# Swapping residues in an antibody Fv against UPF0250 protein E2O54_03995

The target is UPF0250 protein E2O54_03995 from Gammaproteobacteria bacterium.

Target sequence: MSDQQSPRIEFPCDYPIKIVGENRADFITKVVEVTRRHAPEVTLAQVRVRNSREGNYASVTITIRATGEAQLKRLHADLQTYAAVRLVL

Starting Fv, with VH and VL each numbered sequentially: VH: QVQLVESGGGVVQPGRSLRLSCAASGFTISFRVMHWVRQAPGKGLEWVAVILPFGSKISYIESVKGRFTISRDNSKNTLYLQMNSLRVEDTAVYYCALRSRGEGFTPSNWGQGTLVTVSS VL: DVVMTQSPLSLAVTLGQPASISCRSTQSLLENDILYSLNWFQQRPGQSPRRLIYKASTRASGVPDRFSGSESGTDFTLKISRVEAEDVGLYYCMQNQGILLTFGQGTKVEIK

A model of the two together, with the target as the first chain:
Amino acid sequence: MSDQQSPRIEFPCDYPIKIVGENRADFITKVVEVTRRHAPEVTLAQVRVRNSREGNYASVTITIRATGEAQLKRLHADLQTYAAVRLVL
Amino acid sequence: QVQLVESGGGVVQPGRSLRLSCAASGFTISFRVMHWVRQAPGKGLEWVAVILPFGSKISYIESVKGRFTISRDNSKNTLYLQMNSLRVEDTAVYYCALRSRGEGFTPSNWGQGTLVTVSS
Amino acid sequence: DVVMTQSPLSLAVTLGQPASISCRSTQSLLENDILYSLNWFQQRPGQSPRRLIYKASTRASGVPDRFSGSESGTDFTLKISRVEAEDVGLYYCMQNQGILLTFGQGTKVEIK
Repeated sequence: MSDQQSPRIEFPCDYPIKIVGENRADFITKVVEVTRRHAPEVTLAQVRVRNSREGNYASVTITIRATGEAQLKRLHADLQTYAAVRLVL
Repeated sequence: QVQLVESGGGVVQPGRSLRLSCAASGFTISFRVMHWVRQAPGKGLEWVAVILPFGSKISYIESVKGRFTISRDNSKNTLYLQMNSLRVEDTAVYYCALRSRGEGFTPSNWGQGTLVTVSS
Repeated sequence: DVVMTQSPLSLAVTLGQPASISCRSTQSLLENDILYSLNWFQQRPGQSPRRLIYKASTRASGVPDRFSGSESGTDFTLKISRVEAEDVGLYYCMQNQGILLTFGQGTKVEIK
């Protein structure tokens, strides 16, 4: 396998998922709760938060131990069902 | 290092189809937000489509909805744009672009483009 | 819908002199600078776009310090402090709009 032709990810791996949304009081808690349904090992130690300039939006980065593409696909879909979530990266 | 290489452009008649490819290297395409952006000859840049990680969300500019389909093949690390029912106004250089995960989430890397000409 | 309006659409500048390009958005970025970043791109003749500025005023890696960006409400400005021959080309403002991208019309910069 050549790193110039088709880089691939081998599972399990550390995967930093980024969630951007409205900074409601429960935003961080709900995003972490949804993430733990798919990656139960996540604690607050794997969570980083940055607020927007006016504080109305937040960017949450959660590093999970990803076990496969199906897990990540379901997690991305689940996060997007929460109304405050605007973007999942 | 990140590289994006578009291919599949050409000259076609109105009503025909083309599939564009964007071969990616230096990152895993399934985990990233990717865009198609086009530029008609002598004109400005126009956003066409976006795909979010794992195909979780897809969006198109209104003028191509129902005709174009963005997709990717993770095993080939390649982004596609299937263009059906092509019109003369679809004539453009088509770029694929990688959206950064930081730095304001901006398009940080662009391919060199592939020309699509729709004419009778 | 966000509209990005650039002015001027064409600009002829003497080498070594300053240049200024304006971009006006129908939407302010102050409430959501995470999703709605204002960006500037350069497209040299025959080349693909190159990122110059993101988040209104932050230079991208490798961009000379003669390029600067600024913001006032819904008005955004790209300045080139001293124009060089290699600065010829098209300049675009672009606003992220969540997952979408919205470009201005472009400004052609030429040396006179």

All structures and outcomes described here are computed predictions, not laboratory measurements.

## VH F27N, S30R and L52E

Q: What happens when VH takes on F27N, S30R and L52E?

A: The predicted effect is about neutral, so the starting design remains the running best. VH Arg30 forms a salt bridge with target Glu69. VH Glu52 keeps leucine's contact with target Leu87 and adds hydrogen bonds to target Gln80 and the Val88 backbone, while VH Asn27 stays peripheral. The binder shifts and loses some hydrophobic contacts, perhaps offsetting these gains.

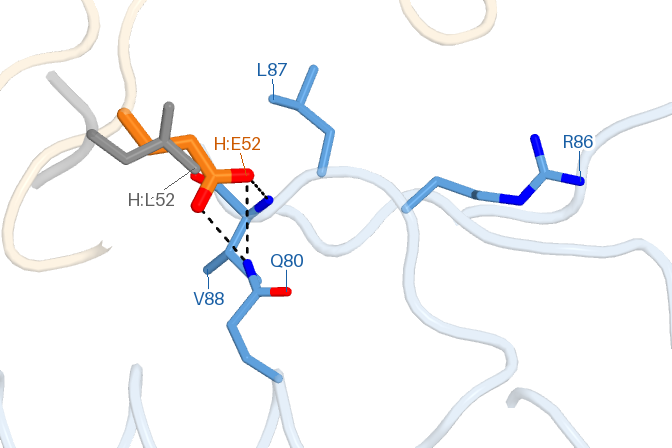
VH L52E is shown with the old side chain gray, the new one orange, and target Gln80, Leu87 and Val88 blue. In every panel, a dashed line is a polar contact in that particular model; some don't hold up in repeat predictions, and the text doesn't count them.

## VH F31I, L52G and R101K

Q: How does a candidate with VH F31I, L52G and R101K fare?

A: It is expected to reduce affinity sharply. Originally, VH Phe31 rests against target Ile9, Tyr15 and Leu72, VH Leu52 meets target Leu87, and VH Arg101 hydrogen-bonds to the target backbone at Pro16 and Leu89. The candidate cannot be placed reliably, so its contacts are unknown.

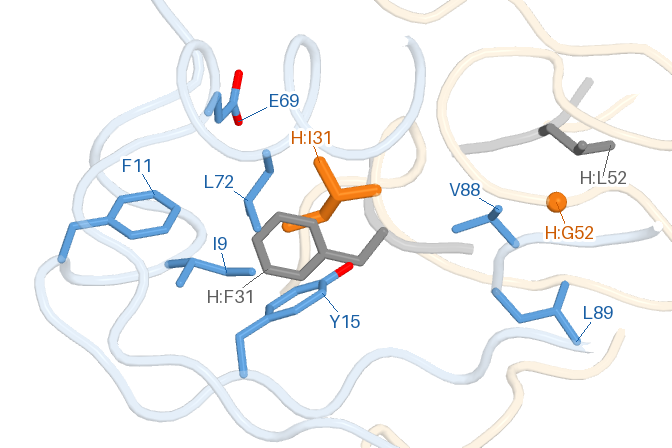
VH F31I and L52G appear with target Ile9, Tyr15, Leu72 and Leu89.

## VH F54R and S56T, VL I99V

Q: What follows from combining VH F54R and S56T with VL I99V?

A: The predicted effect is strongly negative, and no dependable binding geometry emerges. In the running best, VH Phe54 lies along target helix residues Glu69, Leu72, Lys73 and His76, VH Ser56 hydrogen-bonds to target Gln80, and VL Ile99 touches target Leu87. Losing the aromatic ring may be costly, though that swap is not isolated.

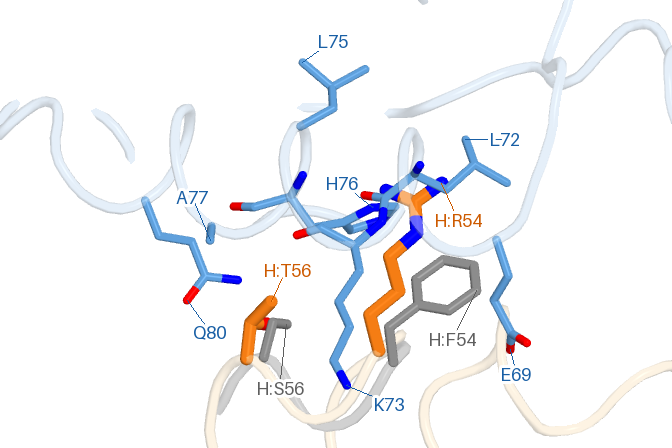
VH F54R and S56T are overlaid on the earlier pose beside target Leu72, Lys73, His76 and Gln80.

## VL L35D

Q: What does the single swap VL L35D do?

A: It is computed to be unfavorable. VL Asp35 makes a salt bridge with target Arg50 but gives up leucine's packing against target Val20 and Leu87. The charge pair apparently does not repay the lost hydrophobic contact.

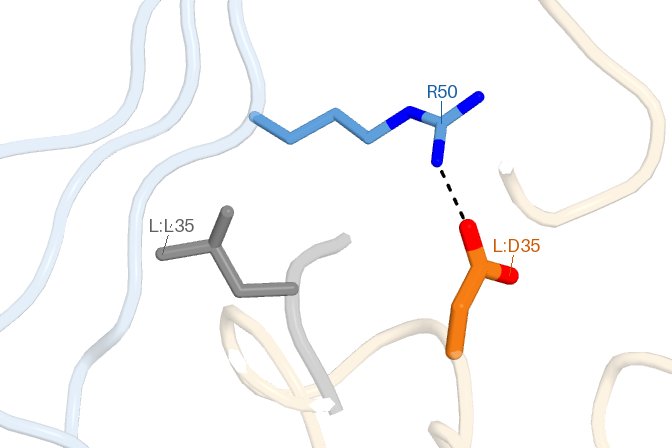
VL L35D appears with target Arg50, the old binder superimposed on the new pose.

## VL L35F

Q: How does an aromatic ring at the same position, VL L35F, compare?

A: This candidate is far inferior by the score. Its placement is too uncertain to assign contacts. Phenylalanine is hydrophobic like leucine, but its larger, rigid ring may not fit beside target Val20 and Leu87.

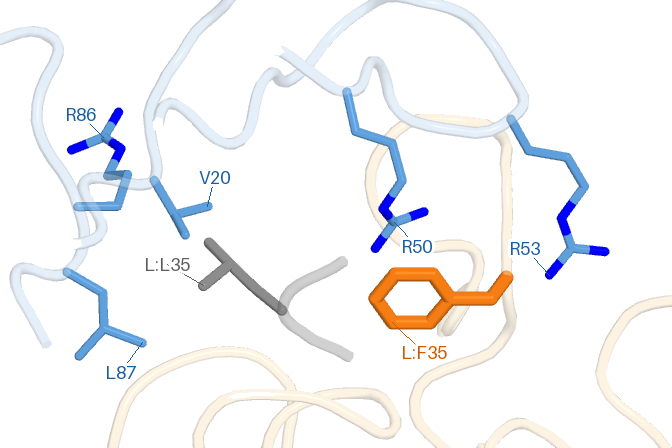
VL L35F is laid onto the earlier pose near target Val20, Arg50 and Leu87.

## VL E31D

Q: What comes of shortening an acidic side chain with VL E31D?

A: The swap is expected to enhance affinity, and this candidate becomes the running best. VL Glu31 only grazes the target. Aspartate nestles against target Asn56 and Tyr57, hydrogen-bonds to Asn56, and uses its own backbone to bond with target Ser52. The shorter side chain seems to fit closely enough to outweigh the nearby negative charge of target Glu54.

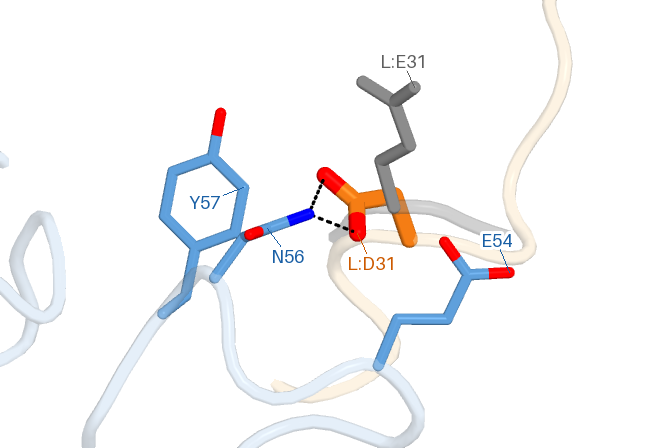
VL E31D is shown with target Glu54, Asn56 and Tyr57.

## VL L35I

Q: With VL Asp31 carried forward, what is the effect of VL L35I?

A: It is computed to be highly unfavorable. Leucine's contacts with target Val20 and Leu87 disappear, and isoleucine finds no lasting partner. The binder moves, and VL Asp33 loses its hydrogen bond to the target Arg53 backbone. Since these side chains are isomers, branching next to the backbone is a plausible cause.

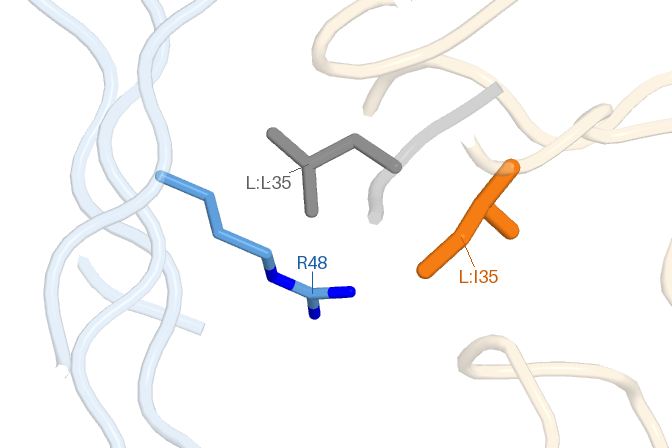
VL L35I appears with target Arg48, the old binder superimposed on the new pose.

## VH G26P

Q: How does the design respond to VH G26P?

A: It is about level by the score, and the swap is not kept. Glycine and proline both merely brush target Pro7, suggesting that this edge position contributes little.

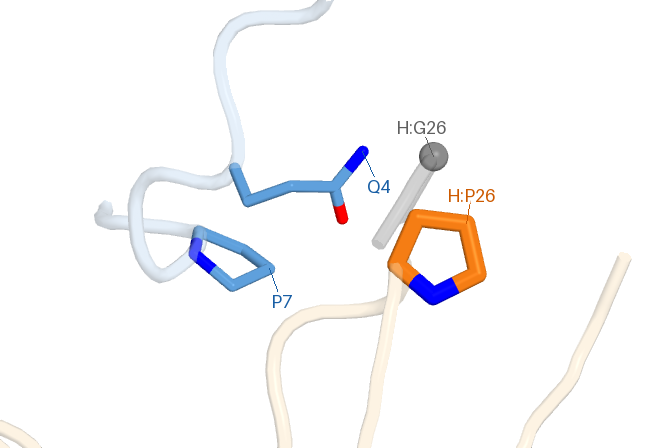
VH G26P is drawn with target Gln4 and Pro7.

## VH F31V and S56K, VL L35I

Q: What if VH F31V and S56K accompany VL L35I?

A: The combination is expected to reduce affinity greatly. VH Val31 trades packing against target Ile9 and Tyr15 for Leu72 contact and a backbone hydrogen bond to Tyr15, and VH Lys56 reaches target Gln80. However, VL Ile35 hardly meets target Val20, and VL Asp33 lets go of target Arg53. Given its result alone, L35I could account for much of the loss.

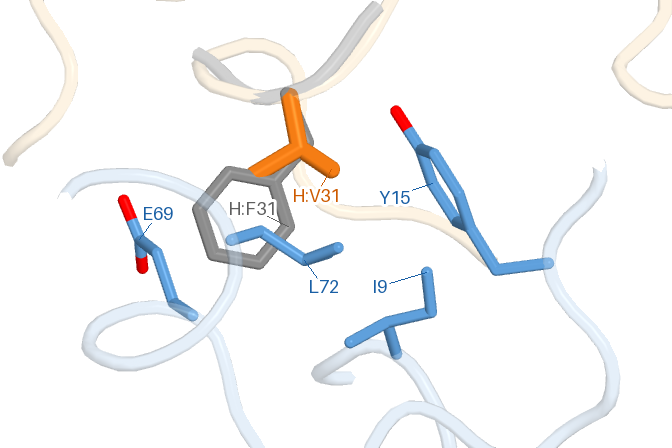
VH F31V is shown with target Ile9, Tyr15 and Leu72, the old binder laid onto the new pose.

## VL D31R

Q: What does reversing a charge with VL D31R do?

A: Predicted affinity is essentially unchanged, so aspartate stays. VL Arg31 leans on target Glu54, replacing aspartate's contacts with target Ser52, Asn56 and Tyr57. Relief of charge repulsion may balance the lost hydrogen bonds.

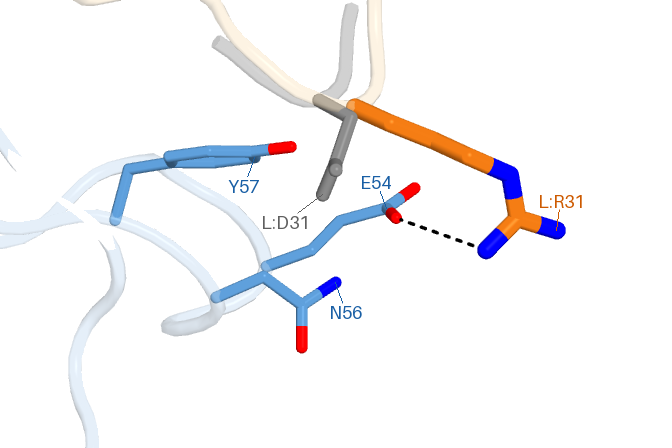
VL D31R appears beside target Glu54, Asn56 and Tyr57.

## VL L29D, D31L and N32L

Q: How do VL L29D, D31L and N32L perform together?

A: Their predicted effect is negative. VL Leu31 still touches target Tyr57 but lacks aspartate's hydrogen bonds, and VL Leu32 loses asparagine's contact with that tyrosine. VL position 29 has no consistent target partner before or after. This stretch of CDR-L1 may prefer polar side chains at positions 31 and 32.

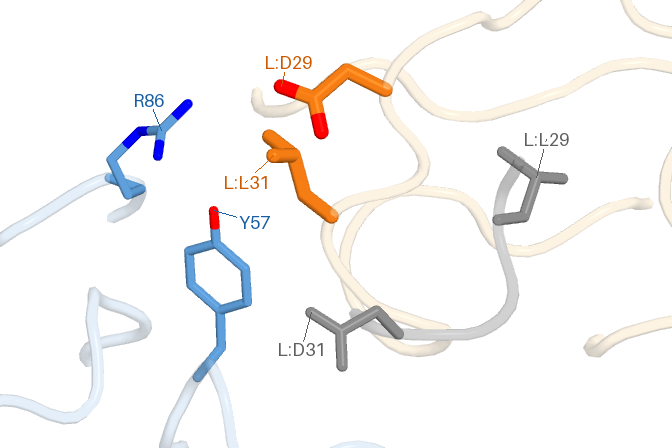
VL D31L and L29D are shown with target Tyr57 and Arg86, the old binder overlaid on the new pose.

## VH F31N and F54E, VL I34L

Q: Where do VH F31N and F54E plus VL I34L leave the design?

A: It is markedly inferior by the score, with no trustworthy pose. The VH swaps remove two rings that contact target Tyr15, and F54E could put an acid near target Glu69. The VL swap reshapes a side chain lying against target Val20, Ser52, Ala58 and Ser59. Any of these might contribute.

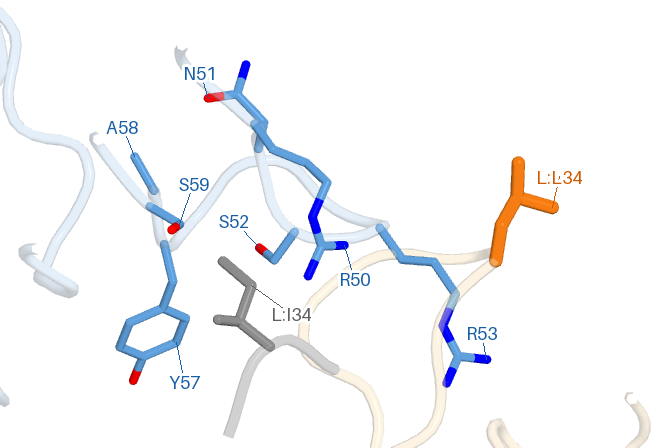
VL I34L is laid onto the earlier pose near target Ser52, Ala58 and Ser59.

## VH F31I and V33S, VL I34V

Q: What results from VH F31I and V33S together with VL I34V?

A: The set is computed to be favorable, and all three swaps enter the running best. VH Ile31 contacts target Tyr15 and Leu72, its backbone bonding to Tyr15, while VH Ser33 drops a marginal contact with target Leu89. VL Val34 leaves target Val20 and Ala58 for Arg50 and Asn51, and its backbone bonds to target Lys18.

Elsewhere, VH Ser30 gains a hydrogen bond to target Glu69, and VH Arg101 settles against target Tyr15 and Pro16, although VL Leu35 loses target Leu87. Smaller side chains may let the loops sit closer, but no single swap can take the credit.

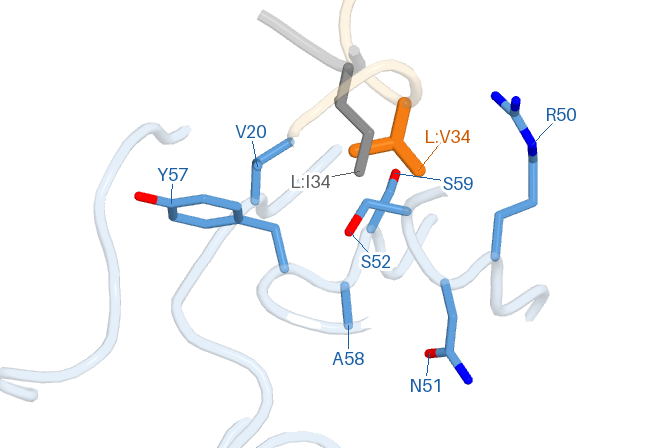
VL I34V is drawn with target Val20, Arg50, Asn51, Ser52 and Ser59.

## VH I31K, R101L and F105W

Q: How do VH I31K, R101L and F105W affect this running best?

A: They are expected to reduce affinity substantially. VH Lys31 keeps the backbone bond to target Tyr15 but loses isoleucine's packing. VH Leu101 still touches target Tyr15 and Pro16, yet cannot supply arginine's hydrogen bonds to the target backbone. VH Trp105 retains most of phenylalanine's contacts but loses target Thr61. These losses, along with a shifted pose, may explain the decline.

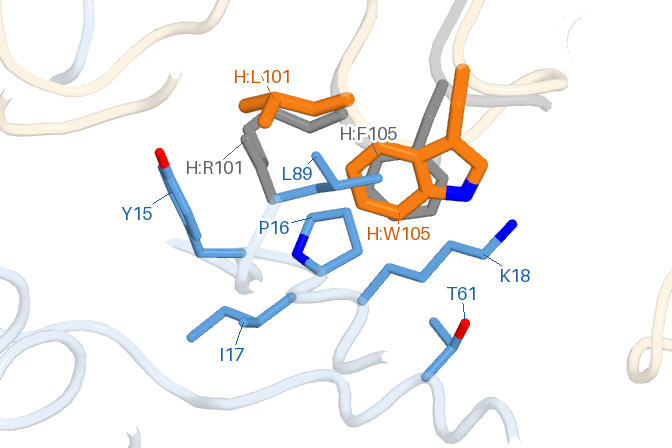
VH F105W and R101L appear with target Tyr15, Pro16, Lys18, Thr61 and Leu89.

## VH F54K, VL N32V and D33S

Q: What is the outcome of VH F54K with VL N32V and D33S?

A: The predicted effect is very negative, and the binding arrangement is unresolved. The swaps replace VH Phe54 on the target helix, VL Asn32 against target Tyr57, and VL Asp33 at target Arg53. Lysine near target Lys73 could be repelled, though the VL swaps may matter as much.

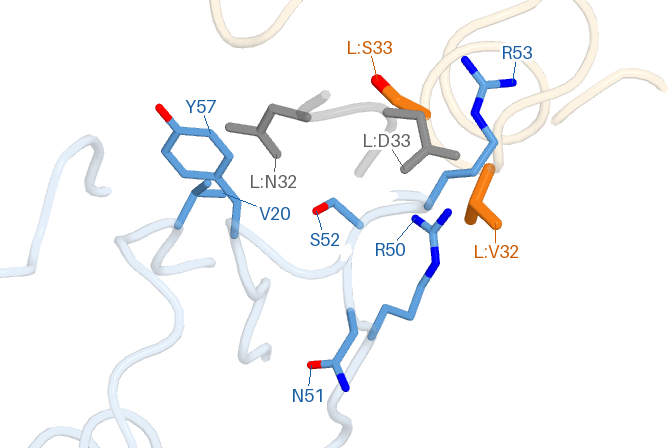
VL D33S and N32V are overlaid on the earlier pose beside target Ser52, Arg53 and Tyr57.

## VH I31H, VL S28D and Q97S

Q: What happens with VH I31H alongside VL S28D and Q97S?

A: The candidate is superior by the score and becomes the running best. VH His31 preserves isoleucine's contacts, adds packing against target Phe11, and hydrogen-bonds to target Glu10 and Tyr15. As the pose shifts, VH Thr28 also bonds to target Glu10. VL Asp28 loses a faint contact with target Arg53, and VL Ser97 only skims target Leu87. Histidine's polar ring seems suited to this mixed surface, but its contribution is not isolated.

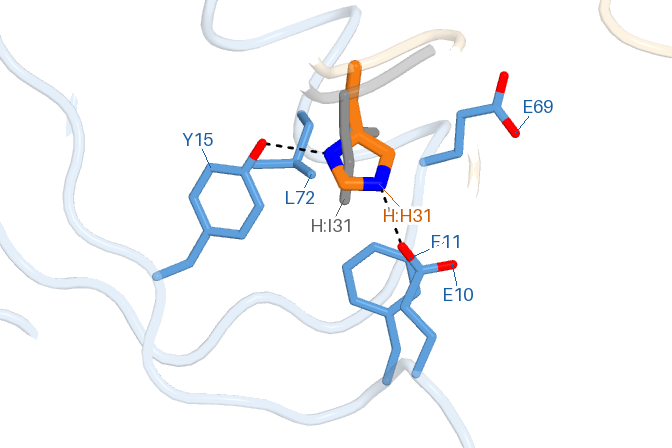
VH I31H is shown among target Glu10, Phe11, Tyr15 and Leu72.

## VH R32I

Q: What does the neighboring swap VH R32I do?

A: It is computed to be strongly unfavorable. VH Arg32 scarcely touches target Tyr15, and isoleucine makes no stable contact, so direct interactions explain little. The binder shifts, and VH Thr28 and His31 lose their hydrogen bonds to target Glu10. Arginine may therefore help position CDR-H1.

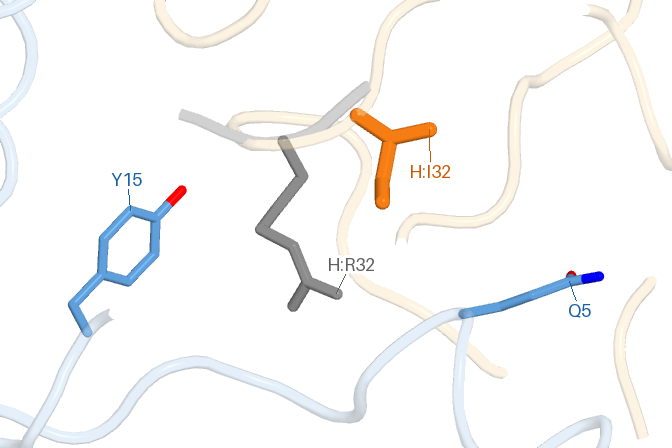
VH R32I is drawn with target Gln5 and Tyr15.

## The overall best and what the target favors

The overall best carries VH F31H and V33S with VL S28D, E31D, I34V and Q97S. It is far superior to the start by the score, and its interface is predicted with confidence.

Final sequence: VH: QVQLVESGGGVVQPGRSLRLSCAASGFTISHRSMHWVRQAPGKGLEWVAVILPFGSKISYIESVKGRFTISRDNSKNTLYLQMNSLRVEDTAVYYCALRSRGEGFTPSNWGQGTLVTVSS VL: DVVMTQSPLSLAVTLGQPASISCRSTQDLLDNDVLYSLNWFQQRPGQSPRRLIYKASTRASGVPDRFSGSESGTDFTLKISRVEAEDVGLYYCMQNSGILLTFGQGTKVEIK

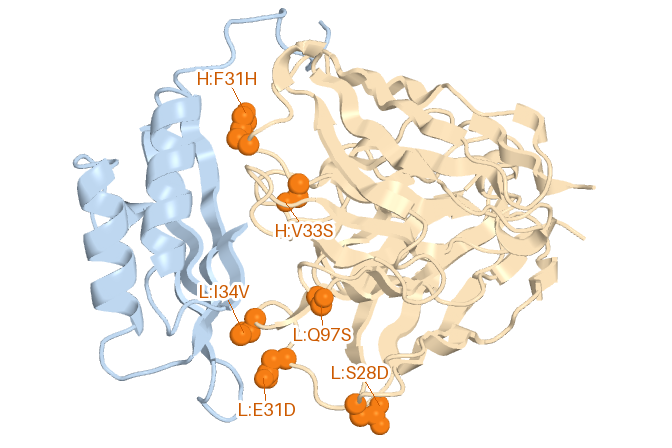
The whole final complex shows the target in pale blue and the binder in pale orange, with side chains that differ from the start as orange spheres.

In VH, the predictions favor a residue at position 31 that combines packing with hydrogen bonding, as histidine does around target Glu10, Phe11, Tyr15 and Leu72. Small hydroxyl side chains at VH Thr28 and Ser30 engage target Glu10 and Glu69. The best model keeps aromatic VH Phe54 on the target helix, VH Phe105 against target Pro16, Lys18, Thr61 and Leu89, and VH Arg101 beside target Tyr15 and Pro16. Support for these preferences comes from modelled contacts and combined swaps.

In VL, the predictions favor aspartate over glutamate at position 31, near the target's Ser52 and Arg53 loop, with arginine about as good as aspartate. Compact valine at VL position 34 accompanies a predicted gain, and leucine at VL position 35 outperforms every replacement tried, although its final partner is target Tyr57.

The predictions argue against aspartate, phenylalanine or isoleucine at VL position 35 and, less conclusively, against charge at VH position 54 or replacing VH Arg101. They also favor keeping VH Arg32, despite how little of the target it touches.